Fitting a helical minibinder to the response regulator DivK

A protein surface that mixes exposed nonpolar side chains with acidic ones poses a chemical problem: a partner must cover the oily groups without leaving charges stranded away from water. Such a site occurs on the target here, the cell division response regulator DivK from Desulfobacterales. The binder has 63 residues and meets it with two helices and the loop between them.

Target sequence: MNNILIIEDESVTRTMYTGFIQKIAPKFQIYEAGNVLEGICLCFHKHPRLILLDMIMPAYSGKLLIDIIEEGIKNRIISFQPKIIVISAIETVEELTALTGRFSVTSVMPKPLPFDTLTEILKLHLKL

Starting binder sequence: SLDKKTLEELAKTEREFENLLKKFDKLADEFGLSPEQAEQIKELVRKSQREILAEIIKKAREQ

Structure prediction before any mutation:
């Protein structure tokens, strides 16, 4: 399936991400989630090949999503493996190492989002 | 025996996960997840909860 999931609570930022990715991957269907719980539901419902996850959200941490996806893969509840791109304000080497060490996390990017780097990663992992 | 601060942290964590599971049930229905899928996801959430609670206890005993 050619599905991308964007998880970002701020609607203007989410629309900006969607518009950018639609230009690069016009044959992909983009699904949007405004919080982690919606993201979990859409992940299990739409089986995205790629997830763009903004870690800066109120209420529940984006780490919960990553934990649930990885545990679901390990327990064979999830038969697909989405590639997760994390957007985070990383403040320490320890924090960066923890995120990049996750087997489901393909890349960790700062804000403001480096769109040139995102383009390269999307082209590589979605075989555009 | 666990101190009052640790017991309060455990109780807070349990309340947060209880609220999460209630919200998840409504969303899963709205998104058309099967009851089986919803239950599988909730079991993953409960596993995460147990690991967090165990870590809180472990850290309290190391002090």
């Amino acid at each position: 399936m050619n599905n991308i999931l964007i998880i970002e609570d701020e609607s203007v930022t989410r629309t900006m991400y969607t518009g950018f990715i639609q230009k690069i991957a016009p044959k992909f269907q983009i699904y949007e989630a405004g919080n982690v719980l919606e993201g979990i539901c859409l992940c299990f419902h739409k089986h995205p090949r790629l997830i763009l996850l903004d870690m800066i959200m109120p209420a529940y941490s984006g780490k919960l999503l990553i934990d649930i996806i990885e545990e679901g893969i390990k327990n064979r509840i999830i038969s697909f493996q989405p590639k997760i791109i994390v957007i985070s304000a990383i403040e320490t080497v320890e924090e960066l190492t923890a995120l990049t060490g996750r087997f489901s996390v393909t890349s960790v990017m700062p804000k403001p989002l480096p769109f040139d780097t995102l383009t390269e990663i999307l082209k590589l992992h979605l075989k555009l | 025996s666990l101190d009052k601060k640790t017991l309060e942290e455990l109780a807070k964590t349990e309340r947060e996960f209880e609220n999460l599971l209630k919200k998840f049930d409504k969303l899963a229905d709205e998104f058309g997840l099967s009851p089986e899928q919803a239950e599988q996801i909730k079991e993953l959430v409960r596993k995460s909860q147990r690991e967090i609670l165990a870590e809180i206890i472990k850290k309290a005993r190391e002090q």

Each variant is compared with the parent sequence, the best design up to that point, and its replacements are discarded unless it becomes the new parent. All structures and outcomes are computed predictions, and none has been confirmed by experiment.

The first variant combines Phe24Met and Leu44Gln. Binder Phe24, in helix 1, rests on target Cys41, while binder Leu44, in helix 2, nestles among target Phe44, Ile68, Glu71, Gly72 and Ile77. The pair is predicted to be severely damaging, and no reliable complex emerges. A polar amide probably suits the leucine's largely nonpolar surroundings poorly, although loss of the aromatic ring may also contribute.

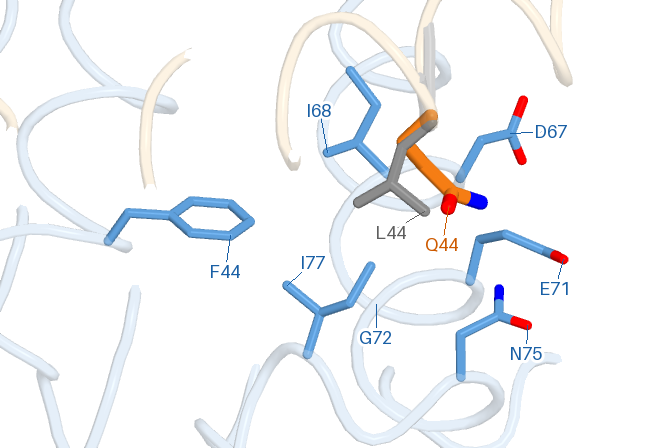
Leu44Gln is overlaid on the parent's pose near target Phe44, Ile68, Glu71 and Ile77, with the old side chain gray, the new one orange and target residues blue. In every panel, a dashed line is a polar contact in that particular model; the text follows the consensus of the predictions, so the two can differ.

Glu16Met replaces a helix 1 glutamate that only grazes target Tyr60. This variant is predicted to bind more weakly. The methionine does settle against the tyrosine, so the contacts leave the loss unexplained.

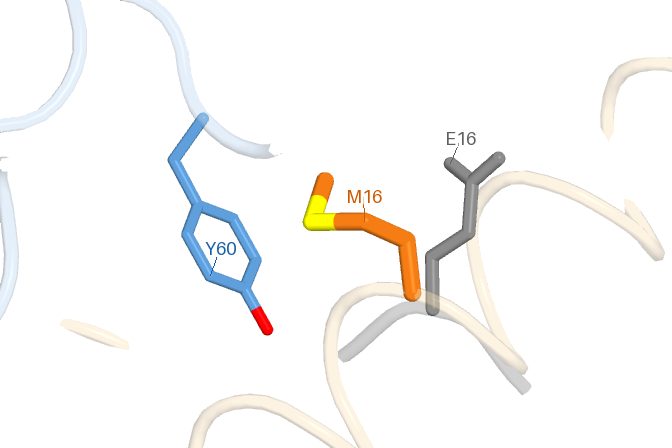
Glu16Met is shown beside target Tyr60.

Asn19Asp and Phe31Tyr both alter helix 1, where the asparagine brushes target Tyr60 and the phenylalanine lies against target Glu38, Cys41 and Leu42. Together they are predicted to be advantageous, and both enter the parent sequence. Binder Asp19 now hydrogen bonds to target Tyr60, while binder Tyr31 still covers the cysteine and leucine. A carboxylate is a good partner for a tyrosine hydroxyl, which could explain the gain, but neither replacement is tested alone.

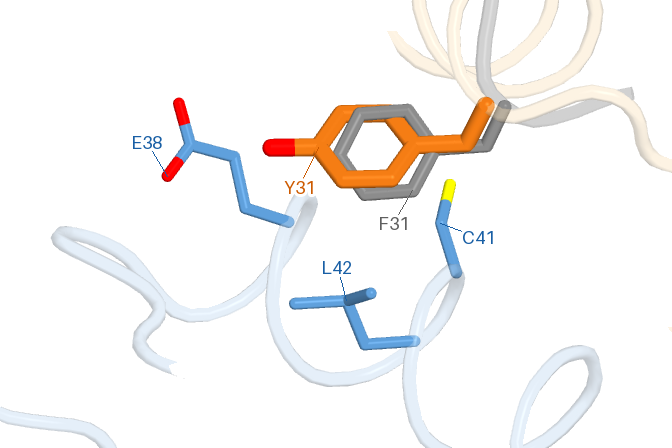
Phe31Tyr is shown with target Glu38, Cys41 and Leu42.

Leu33Thr changes the loop residue touching target Cys41, Phe44 and His45, and Val45Tyr changes a helix 2 residue touching target Ile68. Much weaker binding is predicted, with no dependable placement of the binder. Threonine may be too short and polar to stand in for leucine, tyrosine may be too large for the valine's space, or both.

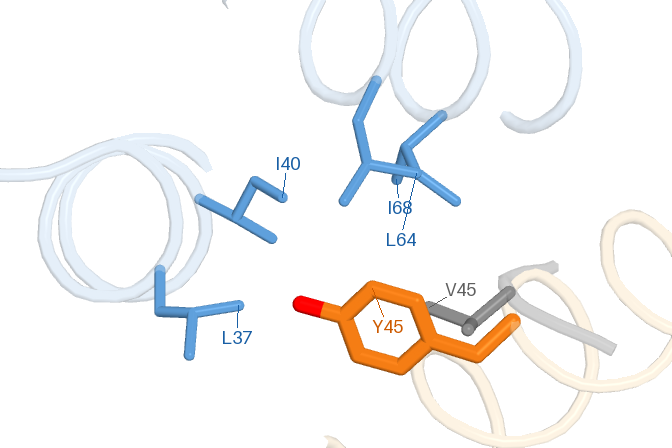
Val45Tyr is shown among target Leu37, Ile40, Leu64 and Ile68.

Glu16Met is next paired with Lys47Met. The glutamate lies at the edge of target Tyr60, and the helix 2 lysine forms a salt bridge with target Glu71. The variant is predicted to bind far more weakly. Binder Met16 meets the tyrosine and Met47 touches target Glu71 and Asn75, but the salt bridge is gone and binder Leu33 loses target Phe44. The missing charge pair plausibly adds to the cost seen with Glu16Met alone.

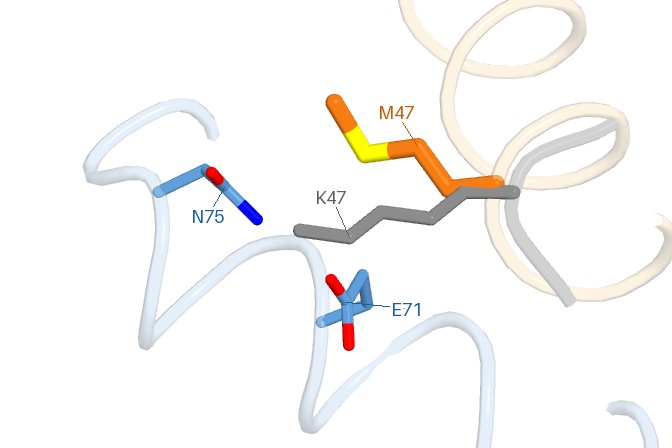
Lys47Met is shown with target Glu71 and Asn75.

Tyr31Arg removes the ring covering target Cys41 and Leu42, while Ser48Asn enlarges a helix 2 residue that scarcely reaches target Leu64 and Asp67. The combination is predicted to be damaging. Yet the arginine keeps the ring's partners, forms a salt bridge with target Glu38 and makes a backbone hydrogen bond with target His45. The asparagine contacts target Leu64 and hydrogen bonds to Asp67, while binder Lys23 loses its packing against target Leu37. The new polar bonds may not repay the cost of taking these groups out of water.

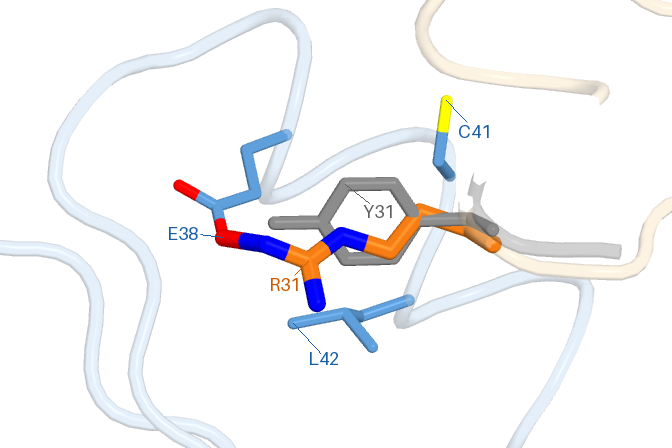
Tyr31Arg is shown with target Glu38, Cys41 and Leu42.

Leu44Glu and Glu51Gln both lie in helix 2. The leucine occupies the patch around target Phe44, Ile68 and Ile77, and binder Glu51 sits near the like charge of target Glu71. This variant is predicted to bind much more weakly and has no convincing bound arrangement. Any relief of repulsion by the glutamine is probably outweighed by placing a carboxylate among nonpolar groups and beside that same target glutamate.

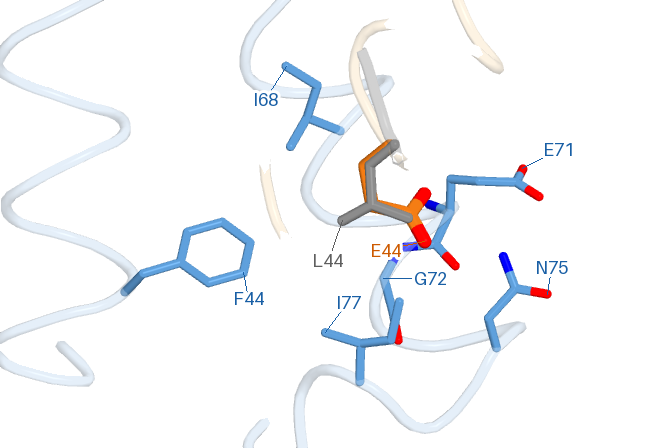
Leu44Glu is overlaid on the parent's pose near target Phe44, Ile68, Glu71 and Ile77.

Asp19Gly removes the side chain that hydrogen bonds to target Tyr60. Weaker binding is predicted. Glycine makes no lasting contact, binder Leu20 also loses the tyrosine, and binder Glu51 approaches the like charge of target Asp67. The result supports a role for the hydrogen bond, though glycine may also loosen the helix.

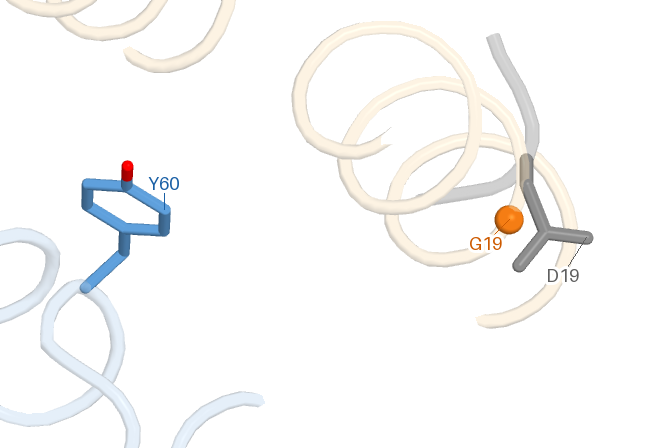
Asp19Gly is shown beside target Tyr60.

Val45Ile adds one carbon to the side chain resting on target Ile68. The variant is predicted to bind more tightly and becomes the parent sequence. Isoleucine keeps the same partner and probably fills the space more completely, while preserving the branched shape of valine and avoiding the bulk of tyrosine.

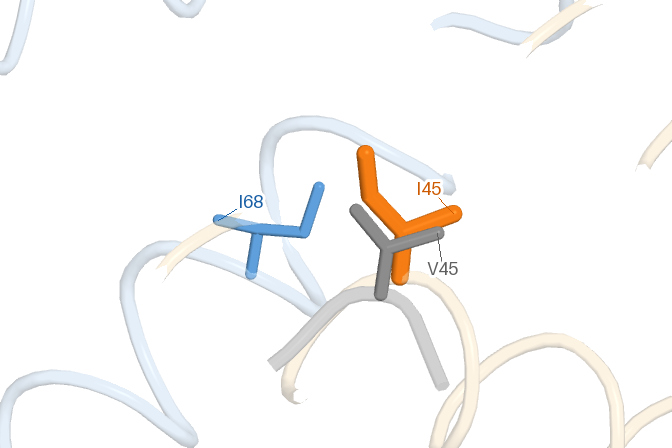
Val45Ile is shown beside target Ile68.

Leu27Phe places a ring in helix 1 where leucine touches target Leu37 and Glu38. The replacement is predicted to be damaging. Phenylalanine retains both partners, binder Tyr31 gains a hydrogen bond to target Glu38, and binder Glu51 is no longer close to target Glu71. These changes do not account for the loss; the flat ring may simply fit less well.

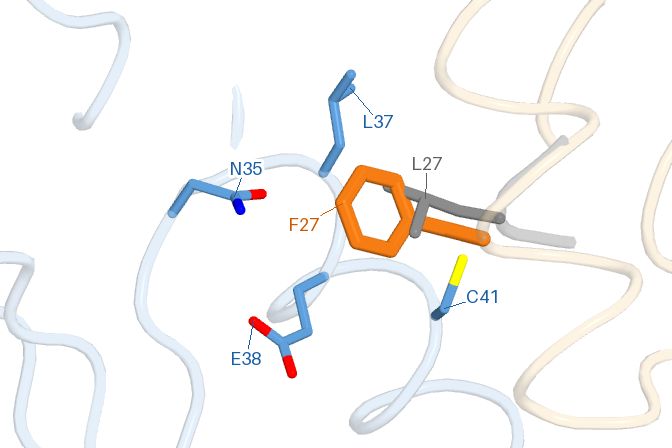
Leu27Phe is shown with target Asn35, Leu37, Glu38 and Cys41.

Glu16Ser shortens the residue skimming target Tyr60. It is predicted to be tolerated, with essentially no change, and the parent sequence stands. Serine touches the tyrosine just as lightly, suggesting that the glutamate contributes little.

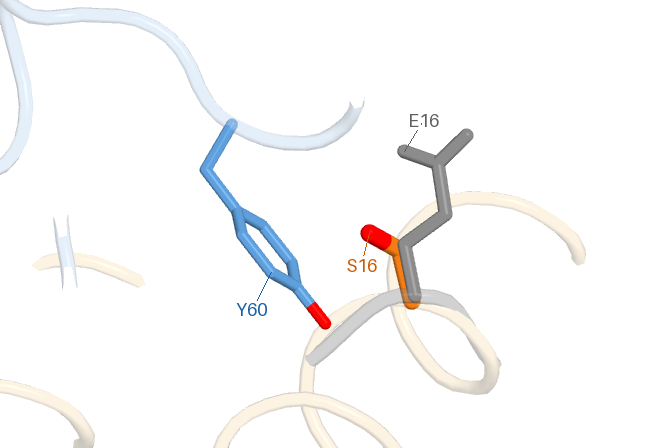
Glu16Ser is shown beside target Tyr60.

Gln40Asp alters a helix 2 residue lying against target Ile77, and Ile45Val restores the earlier valine beside target Ile68. The pair is predicted to be severely damaging, leaving the binder's position uncertain. Because valine supported a well-defined complex in an otherwise identical earlier parent, suspicion falls mainly on the aspartate. Its short, charged side chain seems a poor neighbor for the target's isoleucine.

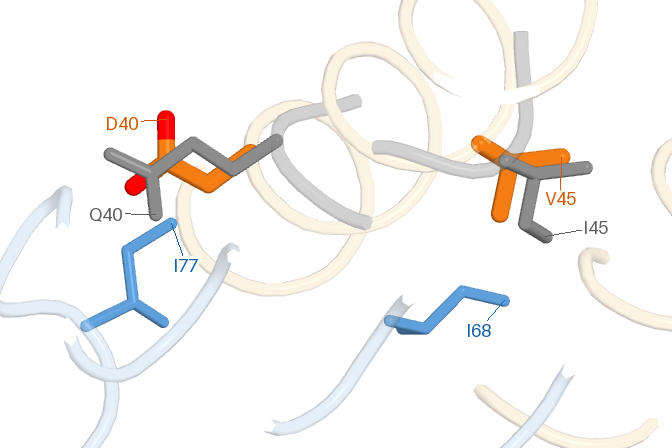
Gln40Asp and Ile45Val are shown with target Ile68 and Ile77.

Lys23Val and Phe24Trp change neighbors in helix 1. In this parent the lysine only brushes target Leu37 and Tyr60, and the phenylalanine covers target Cys41. The variant is predicted to bind more weakly. Valine stays marginal, tryptophan reaches target Ile40 as well as Cys41, and binder Leu27 gains that cysteine, but binder Asp19 loses its bond to target Tyr60. The pair may shift the helix, gaining contact in one place at the expense of another.

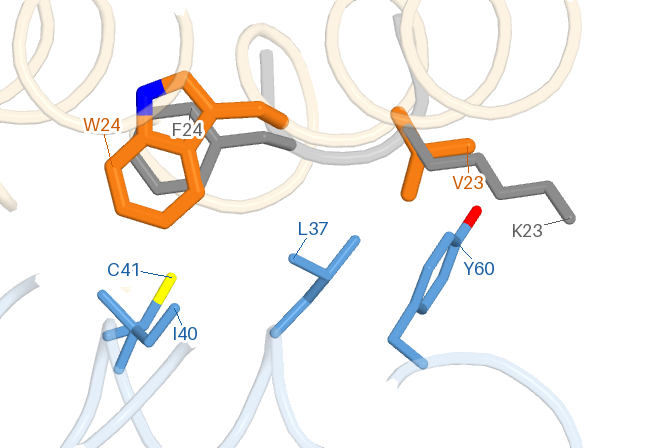
Phe24Trp and Lys23Val are shown with target Leu37, Ile40, Cys41 and Tyr60.

Leu20Met and Ala28Lys also lie in helix 1, where the leucine contacts target Leu37, Tyr60 and Leu64 and the alanine just reaches target Cys41. Predicted binding is about the same, so neither is kept. Methionine preserves the leucine's contacts, lysine finds no steady partner, and binder Ile45 loses its packing against target Ile68. A flexible nonpolar chain appears able to do the leucine's job.

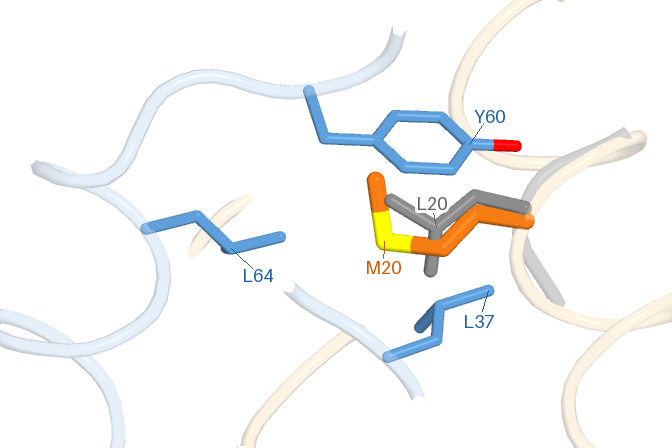
Leu20Met is shown with target Leu37, Tyr60 and Leu64.

Glu16Met is now combined with Ala28Tyr, replacing residues that lightly touch target Tyr60 and Cys41, respectively. This variant is predicted to bind more tightly, and both replacements pass into the parent sequence. Methionine lies against target Tyr60, while the new tyrosine still only grazes the cysteine. Elsewhere, binder Phe24 gains target Leu37, binder Leu27 trades target Glu38 for Cys41, and binder Tyr31 gains a backbone hydrogen bond with target His45. Helix 1 may have settled into a better position. Glu16Met alone was unfavorable in the starting design, so the gain seems to depend on binder Tyr28 or on the combination with earlier replacements.

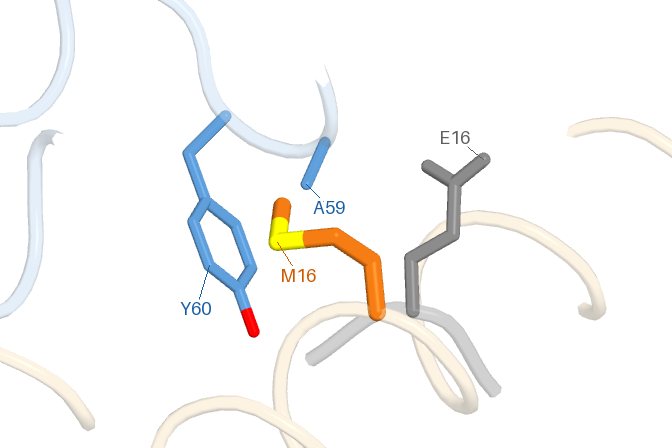
Glu16Met is shown with target Ala59 and Tyr60.

Gln37Tyr changes a helix 2 residue at the fringe of target Phe44. The replacement is predicted to be severely damaging, and no trustworthy complex results. The glutamine's slight contact offers little explanation, although a rigid ring may lack room here.

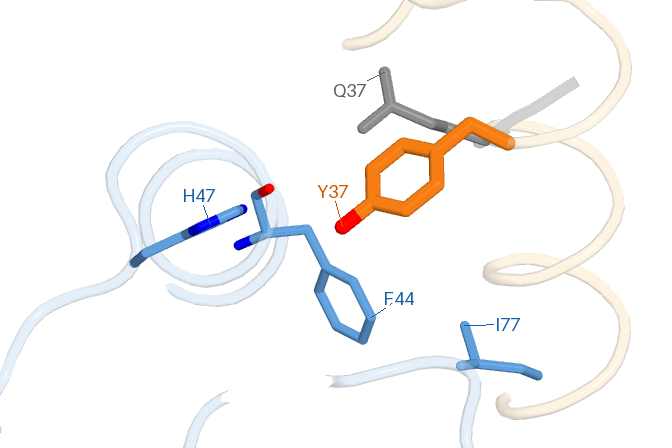
Gln37Tyr is overlaid on the parent's pose near target Phe44, His47 and Ile77.

Tyr31Phe is paired with Ile41Leu. The tyrosine covers target Glu38, Cys41 and Leu42 and has a backbone hydrogen bond with target His45, while the helix 2 isoleucine meets target Phe44. Far weaker binding is predicted. Phenylalanine keeps the packing but not the bond, leucine touches target Ile40 and Phe44, and binder Leu27 loses target Cys41. Even conservative replacements can apparently disturb how the helices sit, though their shares cannot be separated here.

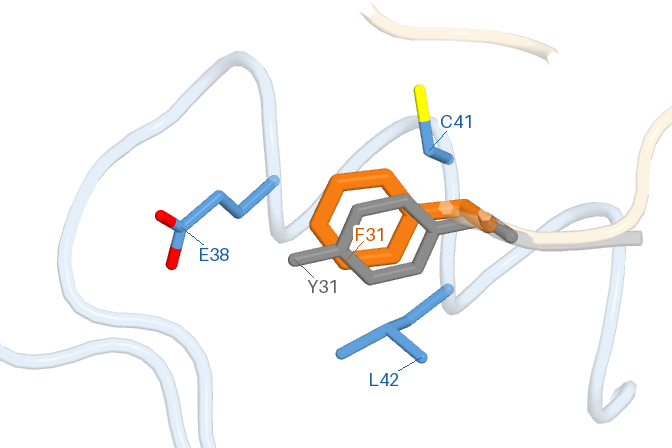
Tyr31Phe is shown with target Glu38, Cys41 and Leu42.

Another variant joins Tyr31Phe, at that same site, to Leu27Pro, which replaces a leucine touching target Leu37 and Cys41. It is predicted to bind much more weakly, with no reliable docking geometry. Proline lacks the amide hydrogen that a helix needs and probably distorts helix 1, but the change at binder position 31 may also hurt.

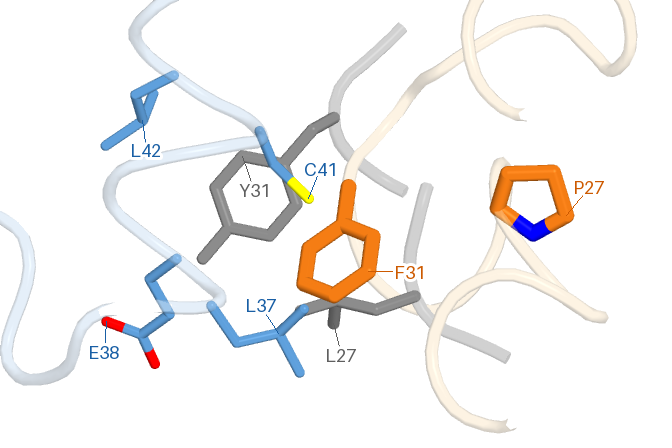
Tyr31Phe and Leu27Pro are overlaid on the parent's pose near target Leu37, Glu38, Cys41 and Leu42.

Leu20Val shortens a residue that contacts target Leu37 and Tyr60 and shares a backbone hydrogen bond with the latter. It is predicted to be tolerated without clear gain, and the parent sequence is retained. Valine touches target Tyr60 and Leu64 without that bond. Binder Lys23 takes over from Phe24 against target Leu37, binder Leu27 regains target Glu38, and binder Tyr31 loses its bond with target His45. These gains and losses appear to balance.

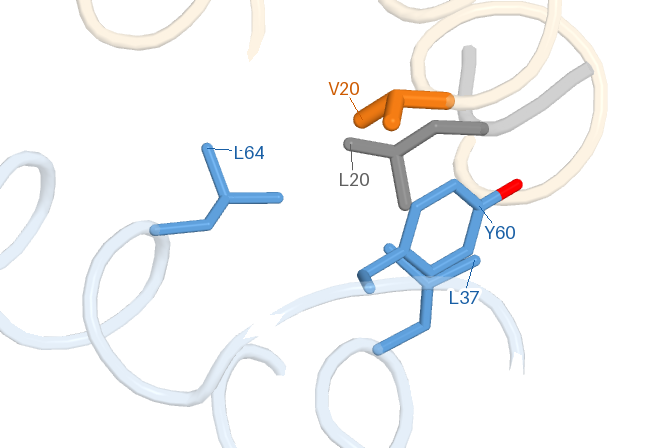
Leu20Val is shown with target Leu37, Tyr60 and Leu64.

The best design overall carries Glu16Met, Asn19Asp, Ala28Tyr, Phe31Tyr and Val45Ile. It is predicted to bind far more tightly than the starting binder, and its interface is modelled with confidence.

Final binder sequence: SLDKKTLEELAKTERMFEDLLKKFDKLYDEYGLSPEQAEQIKELIRKSQREILAEIIKKAREQ

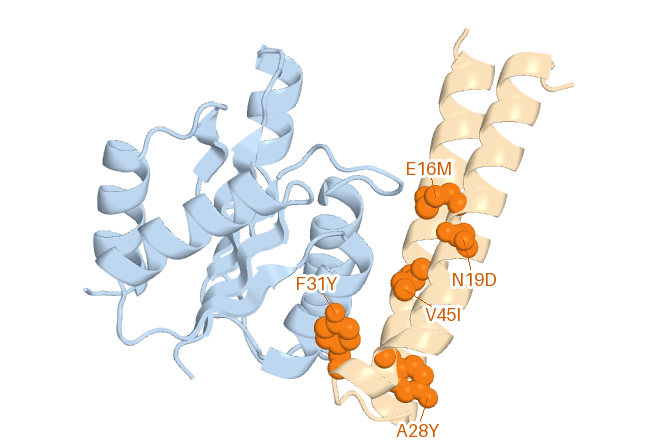
The whole final complex is shown with the target pale blue, the binder pale orange and the side chains that differ from the start as orange spheres.

The predictions favor a closely fitted nonpolar face on the binder. Its Phe24, Leu27, Tyr31 and Leu33 cover the target helix from Leu37 to His45, while binder Ile41, Leu44 and Ile45 cover target Phe44, Ile68 and Ile77, with isoleucine preferred to valine at position 45. Binder position 20 accepts several nonpolar shapes, and Met16 is favored only in the design that also has Tyr28.

Around this face, the predictions favor binder Asp19 as a hydrogen bond partner for target Tyr60, neutral Gln40 beside target Ile77, and probably a positive charge at binder position 47 opposite target Glu71. They disfavor aromatic replacements at binder positions 27 and 37 and glycine at 19. Paired replacements also warn, less specifically, against polar residues at 33 or 44, tyrosine at 45, proline within a helix, and reshaping positions 24, 31 or 41. On this target, added contacts alone do not ensure tighter predicted binding, so each replacement should also be judged by what it disturbs.